Side-chain replacements in a nanobody against a DUF721 protein

The starting design was a nanobody (VHH) modelled against a mostly helical surface of a DUF721 domain-containing protein from Thermotogota.

Target sequence: MKELREILDELARRNKLFLQIKSRMVLREWERIVGEHVARHTTPFINGNTLVITCDDPIWLMEISFFKDEIKRKFNDLAGIEIVKKVVLKRR

Starting design: QVQLVETGGGLVQPGGSLRLSCTASGFTVSTNTMTWYRQAPGKQRELVAVISSIDGRTNYTDSVRGRFTISRDNTKNMVYLQMNSLKPEDTAVYYCNVFPSDSWGQGTQVTVSS

Predicted complex (target, then binder):
Amino acid sequence: MKELREILDELARRNKLFLQIKSRMVLREWERIVGEHVARHTTPFINGNTLVITCDDPIWLMEISFFKDEIKRKFNDLAGIEIVKKVVLKRR
Amino acid sequence: QVQLVETGGGLVQPGGSLRLSCTASGFTVSTNTMTWYRQAPGKQRELVAVISSIDGRTNYTDSVRGRFTISRDNTKNMVYLQMNSLKPEDTAVYYCNVFPSDSWGQGTQVTVSS
């Protein structure tokens, strides 16, 4: 007989896998979220609940910073669930 | 079909003011993040101002902060850029857009010259 803790842990792991799969599916639509021009200059990555956006050009990092909240909203809308809680911009 | 038409550009002296207008069709301005960009000859197009879809917060590039104001009229589905204390370096074609569109209209020319 499984303890309640084991059942809850298993459900949490299945949910984590679901969110990871969903995140990968949404990230394949990156160009749809940020447009072709921004997408060409950036690489998105999910770390936990954080969307990390890397770019090798500081001008693009500054421009993208104006859209952090909109990018988060568009990501979560495409996912159909709130996956991203924070957006972080990094220079490569 | 999304369309954005910029108007209100012109020739003005340094220190002067202009108000640019952007008429949007095919989508609702109030539920989208709207932008103004500008492009001077021989330079890359640069972001000037943003008004957020989420809460209407505005933000500006440093070179125009305190001089330019982005606003919107949701009943007319329009976006504005009030430009005050204009400088020769503000001379450019100004474009309105909706994030994240890469499609650009004709823009409106602003020329600041004595």

Residues are numbered sequentially along each chain, not by an antibody scheme. Every structure and change in binding described here was computed rather than measured.

The target's Phe66 and Phe67 lay at the centre of the site, covered by binder residues including Thr35, Leu47 and Val50. Nearby, the binder's Tyr37 hydrogen-bonded to target Glu63, and its Thr33 and Ser53 to target Glu70. The third binding loop, CDR3, set Phe99 against target Phe67 and Ile71, while its Pro100 and Asp102 met the target stretch from Ile33 to His37.

Trial 1. Thr33Arg, Val50Tyr, Ser53Gln and Asp102Asn were made together. Thr33 and Ser53 had bonded to target Glu70, Val50 had touched the central phenylalanines, and Asp102 had bonded to the backbone of target Glu36 and His37. Bearing these replacements, the binder was predicted to bind far less strongly than the starting design, which remained the current lead. No reliable pose emerged, and the loss could not be assigned to any one change.

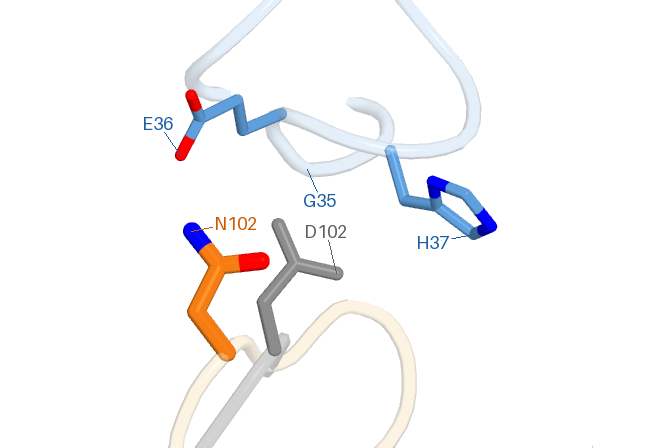
Asp102Asn, overlaid on the earlier pose near target Gly35, Glu36 and His37, with the old side chain gray, the new one orange and target residues blue. Here and below, any dashes link polar atoms that lie close in one sampled model; only those that persist from model to model count as bonds in the text.

Trial 2. Phe99Trp enlarged the CDR3 ring that lay against target Phe67, Glu70, Ile71 and Lys74. In the prediction, this variant performed better than the current lead and took its place. Trp99 kept the same partners, and its broader indole ring probably covered them more fully. Elsewhere, binder Ser52 took over from Ser53 in bonding to target Glu70, Ile54 gained contact with that glutamate, and Pro100 lost touch with target Ile33.

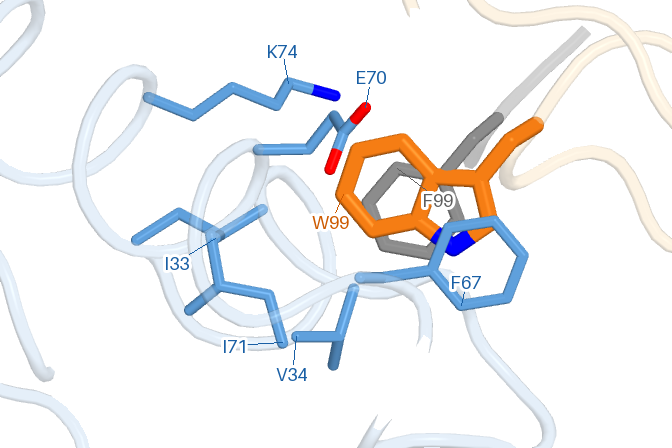
Phe99Trp among target Phe67, Glu70, Ile71 and Lys74.

Trial 3. Arg57Tyr changed a CDR2 residue that, in the current lead, formed a salt bridge with target Asp69. If this replacement were made, binding would probably be severely compromised, so it was not kept. Tyr57 found no lasting partner, although binder Asp102 gained a hydrogen bond to target His37. Giving up a charge pair with little in return was the likely cost.

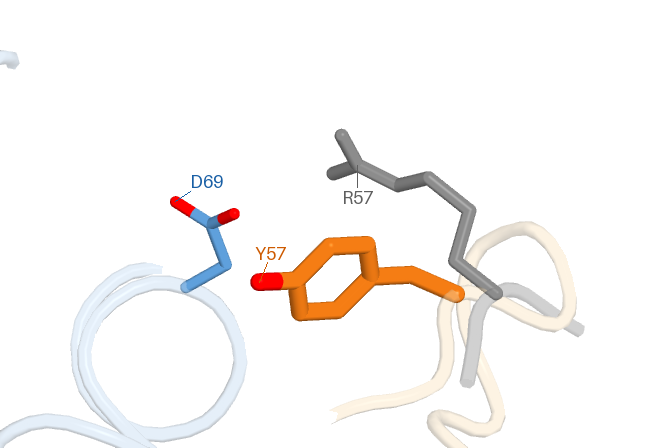
Arg57Tyr beside target Asp69.

Trial 4. Thr33Trp put a large aromatic group in CDR1, where threonine had touched target Phe67 and hydrogen-bonded to Glu70. With this replacement, the binder was expected to bind less strongly than the current lead. Trp33 preserved those interactions and Trp99 reached target Val34, but Ser52 lost its bond to target Glu70, and Ile54 left Glu70 and Arg73. The added bulk may have unsettled the neighbouring CDR2 loop.

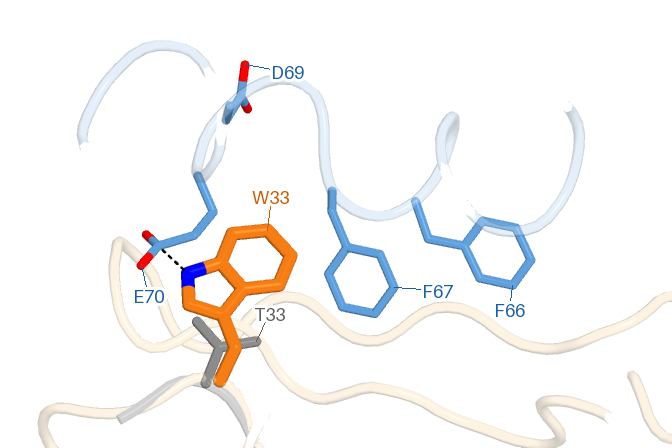
Thr33Trp with target Phe66, Phe67, Asp69 and Glu70.

Trial 5. Thr35Asp introduced a negative charge where threonine had rested on target Phe67. Against the target, the variant's computed performance was far worse than the current lead's. It could not be placed with confidence, leaving no new contacts to read. Burying a carboxylate against a nonpolar ring strips away its water, a plausible penalty on a surface that already carried acidic residues.

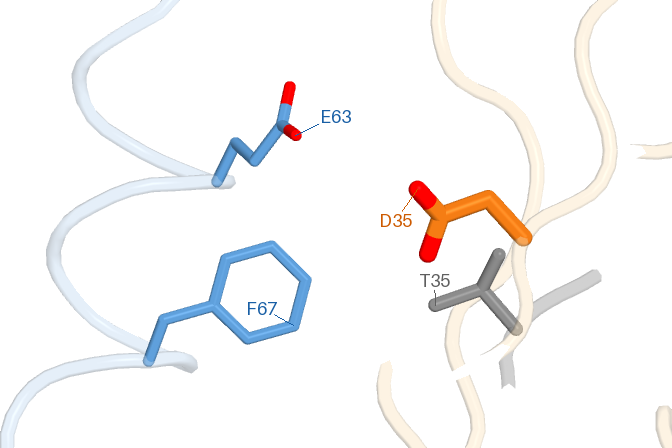
Thr35Asp near target Glu63 and Phe67.

Trial 6. Thr33Lys, Ile54Arg, Pro100Trp and Asp102Thr altered all three binding loops. On the target, Thr33 had touched Phe67 and Glu70; Ile54 had met Asp69, Glu70 and Arg73; Pro100 had rested on Val34 and Gly35; and Asp102 had held His37. Were these replacements made, binding would probably be greatly weakened relative to the current lead. The binder's position was uncertain, so no contacts could show which change mattered.

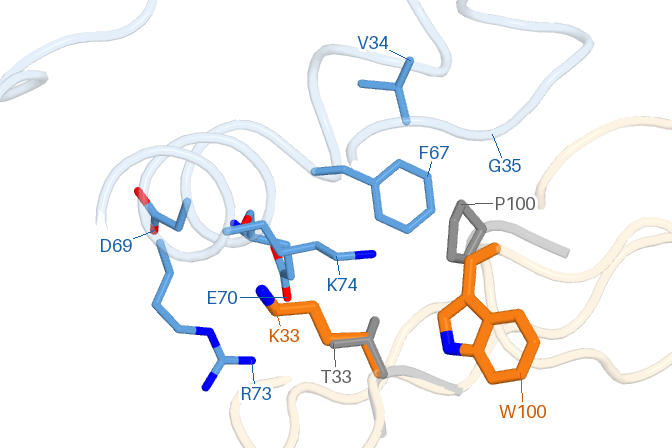
Thr33Lys and Pro100Trp, overlaid on the earlier pose near target Val34, Gly35, Phe67 and Glu70.

Trial 7. Thr33Leu, Ser52Lys, Trp99Phe and Asp102Phe came as a set. Thr33 and Ser52 had hydrogen-bonded to target Glu70, Trp99 had covered the patch around target Ile71, and Asp102 had bonded to the target backbone at His37. Carrying this set, the binder was predicted to bind much less strongly than the current lead. No dependable arrangement was found. Undoing Phe99Trp and removing hydroxyl groups beside Glu70 may both have contributed, but this trial did not separate them.

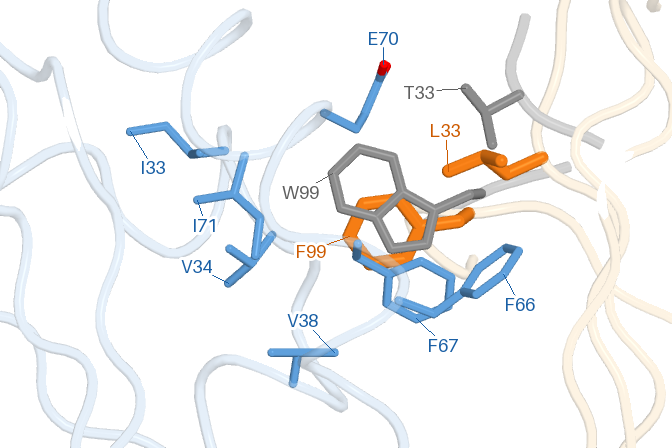
Trp99Phe and Thr33Leu with target Val34, Phe67, Glu70 and Ile71.

Trial 8. Pro100His exchanged the CDR3 proline that sat against target Val34 and Gly35. The modelled variant performed far worse than the current lead, and its placement on the target was unresolved. Proline is compact and restricts the backbone, so histidine may have spoiled either the close fit or the shape of the loop.

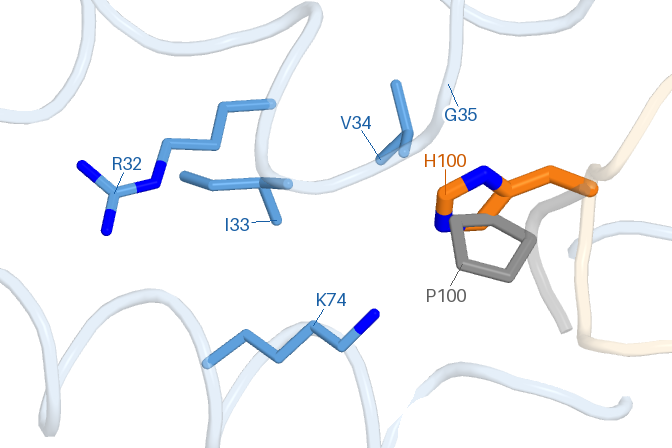
Pro100His near target Ile33, Val34, Gly35 and Lys74.

Trial 9. Thr33Tyr, Thr35Ile, Ser53Gly and Asp102Ser were combined. Both threonines had touched target Phe67, while Thr33, Ser53 and Asp102 had hydrogen-bonded to target Glu70, Arg73 and His37, respectively. If all four were made, binding would probably fall far below that of the current lead. Tyr33 and Ile35 still met Phe67, but Gly53 and Ser102 had no stable partners. Target Glu70 lost its bonds from positions 33 and 52, and binder Ile54 left Asp69 and Glu70. The retained packing apparently could not offset these losses.

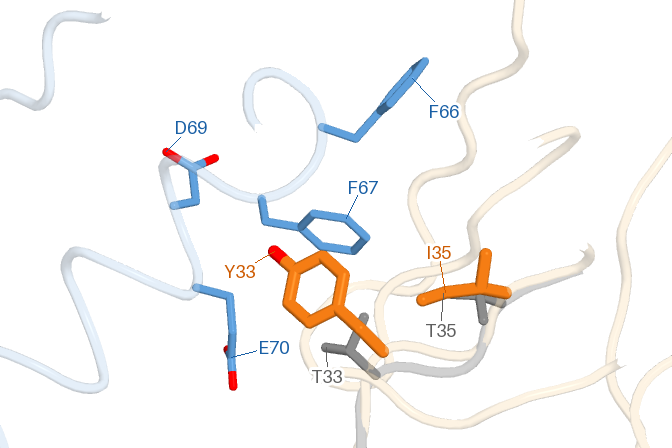
Thr33Tyr and Thr35Ile with target Phe66, Phe67, Asp69 and Glu70.

Trial 10. Ser52Thr added a methyl group to a serine that hydrogen-bonded to target Glu70. Bearing it, the binder was computed to bind less strongly than the current lead. Thr52 only grazed Glu70, and although Ser53 picked up a bond to that glutamate, Ile54 lost contact with it and with target Asp69. The branched side chain probably could not aim its hydroxyl as serine had.

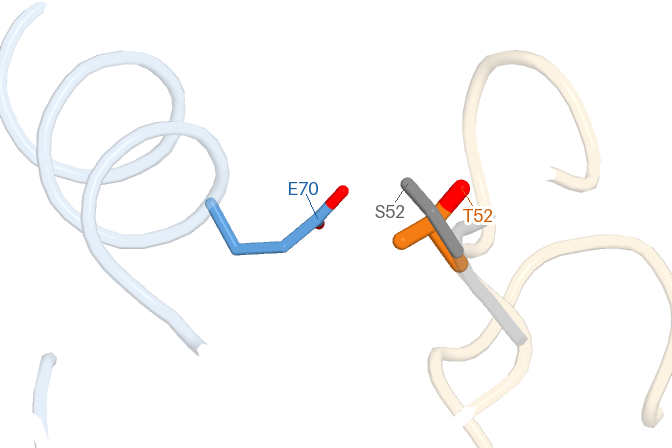
Ser52Thr beside target Glu70.

Trial 11. Ser53Arg placed a long, positive side chain where serine had hydrogen-bonded to target Arg73. Against the target, this variant was predicted to perform far worse than the current lead. Arg53 formed a salt bridge with target Glu70 but also lay against the positive Arg73, and binder Pro100 lost contact with target Gly35. Repulsion and bulk may have outweighed the new charge pair.

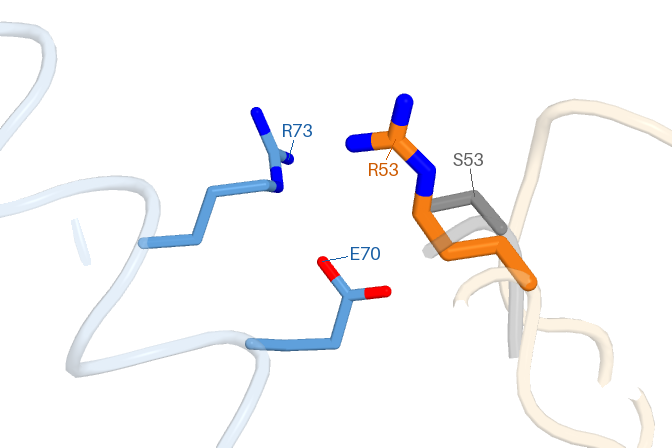
Ser53Arg with target Glu70 and Arg73.

Trial 12. Asp102Tyr changed the CDR3 residue that touched target His37 and bonded to its backbone. If this replacement were made, binding would probably be improved, and the variant became the current lead, with Trp99 retained. Tyr102 gave up the backbone bond but lay against both His37 and target Trp60. Contact among these rings was probably worth more than the lost bond.

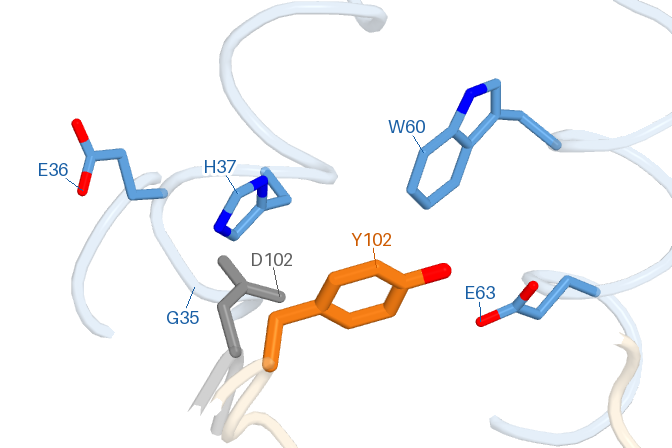
Asp102Tyr near target Glu36, His37, Trp60 and Glu63.

Trial 13. Thr33Val swapped a hydroxyl for a methyl group on the residue that touched target Phe67 and bonded to Glu70. With valine there, the binder was expected to bind less strongly than the current lead. Val33 touched both residues but could not hydrogen-bond through its side chain. Since the two amino acids are similar in shape, the missing bond was the likely cause, even though binder Ser53 gained one to Glu70.

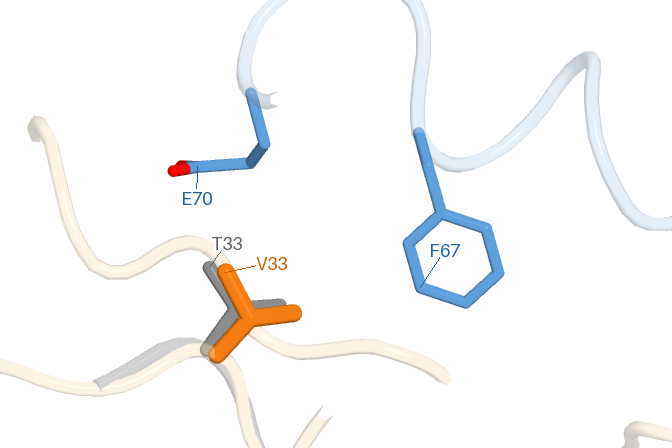
Thr33Val beside target Phe67 and Glu70.

Trial 14. Pro100Ala put a small side chain in place of the ring resting on target Val34 and Gly35. In the model, the variant performed far worse than the current lead and yielded no trustworthy pose. With both alanine and histidine faring badly, excess size alone was an unlikely explanation. Proline itself probably mattered, perhaps by shaping the loop next to Trp99.

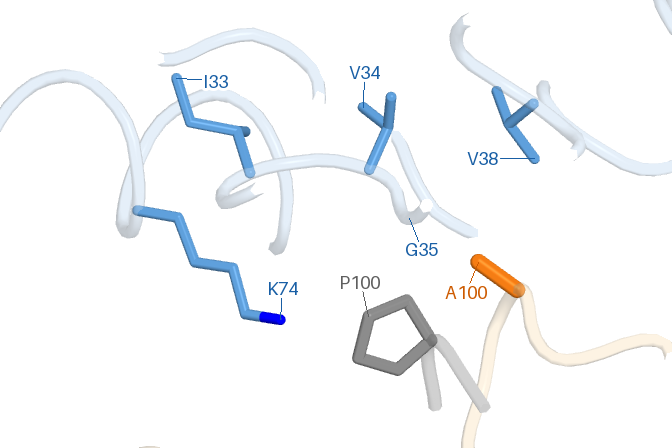
Pro100Ala near target Ile33, Val34, Gly35 and Val38.

Trial 15. Thr33Val, Val50Trp, Ile54Pro and Arg57His were made together. On the target, Thr33 had met Phe67 and Glu70, Val50 had touched Phe66 and Phe67, Ile54 had lain against Asp69, Glu70 and Arg73, and Arg57 had paired with Asp69. Were these replacements made, binding would probably be strengthened, and all four passed into the current lead. Trp50 covered both phenylalanines, Val33 touched only Glu70, and Pro54 and His57 had no persistent partners. Binder Thr61 reached Phe66, Tyr102 bonded to target Glu63, and Ser53 gained a backbone hydrogen bond with Arg73, while Leu47 left Glu63 and Asn59 left Phe66. The larger ring at position 50 was a plausible contributor, but no variant isolated it, and Thr33Val alone had been unfavourable.

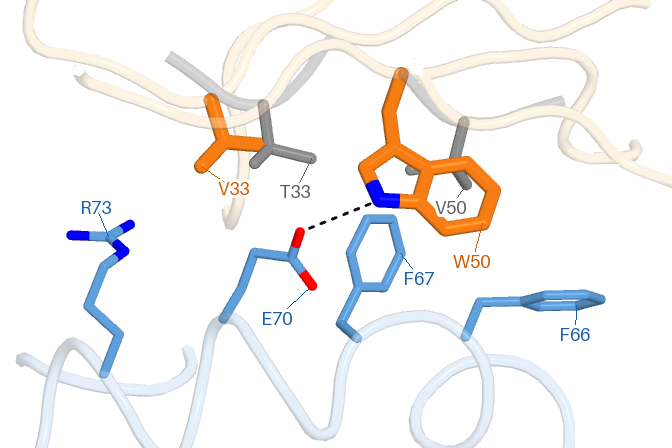
Val50Trp and Thr33Val with target Phe66, Phe67, Glu70 and Arg73.

Trial 16. Tyr102Gly removed a side chain that by now touched target His37, Val38, Trp60 and Glu63 and hydrogen-bonded to the last. Bearing glycine, the binder was predicted to bind far less strongly than the current lead. Gly102 merely brushed His37. The lost ring contacts probably explained the drop, perhaps along with a looser backbone.

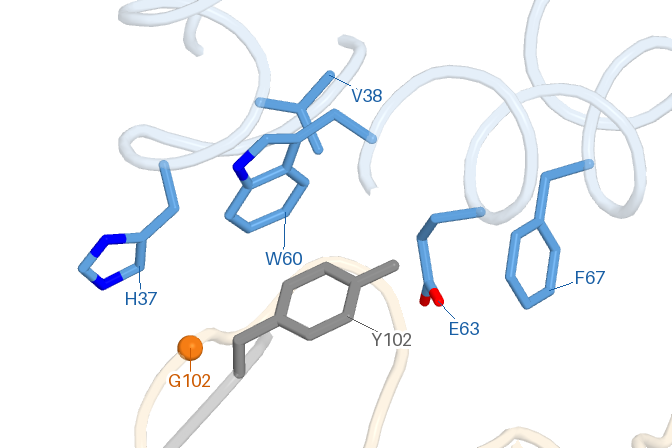
Tyr102Gly among target His37, Val38, Trp60 and Glu63.

Trial 17. Tyr102Phe removed just the hydroxyl that bonded to target Glu63. Against the target, this variant was computed to perform worse than the current lead. Phe102 still met target His37, Trp60 and Glu63, but lost the hydrogen bond and the contact with Val38. The drop was smaller than with glycine, suggesting that ring and hydroxyl each contributed.

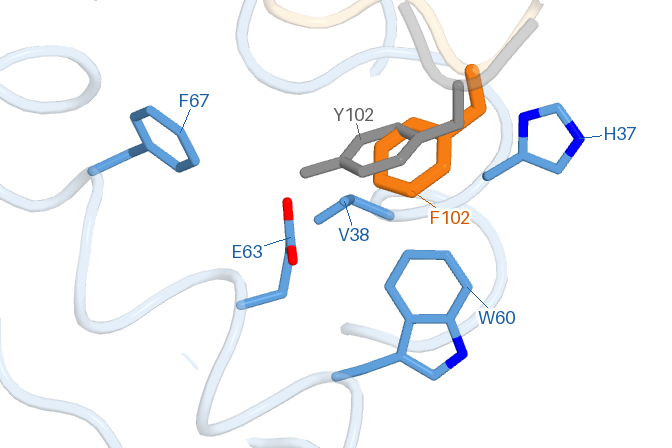
Tyr102Phe among target His37, Val38, Trp60 and Glu63.

The best design overall came from trial 15 and carried Thr33Val, Val50Trp, Ile54Pro, Arg57His, Phe99Trp and Asp102Tyr. It was predicted to bind far better than the starting design, with a confidently modelled interface.

Final design: QVQLVETGGGLVQPGGSLRLSCTASGFTVSTNVMTWYRQAPGKQRELVAWISSPDGHTNYTDSVRGRFTISRDNTKNMVYLQMNSLKPEDTAVYYCNVWPSYSWGQGTQVTVSS

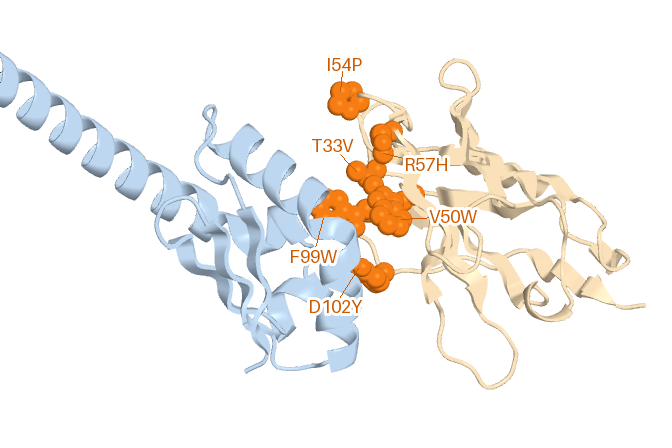
The final complex, with the target pale blue, the binder pale orange and side chains that differ from the start as orange spheres.

Against this target, the predictions favoured aromatic packing supported by neutral hydrogen-bonding groups. The clearest preferences lay in the binder's CDR3: tryptophan at 99 over target Phe67 and Ile71, proline at 100 against Val34 and Gly35, and tyrosine at 102 reaching His37, Trp60 and Glu63. Binder Thr35, Leu47, Trp50 and Thr61 covered the target's central phenylalanines, though Trp50 was supported only as part of a group. Binder Ser52, Ser53 and the unvaried Tyr37 supplied bonds to target Glu70, Arg73 and Glu63, respectively.

The predictions disfavoured aspartate at binder position 35, threonine at 52, arginine at 53, and the loss of Pro100 or trimming of Tyr102. Replacing Thr33 or Arg57 alone was also costly in the models, and their polar contacts proved dispensable only when other parts of the interface changed with them.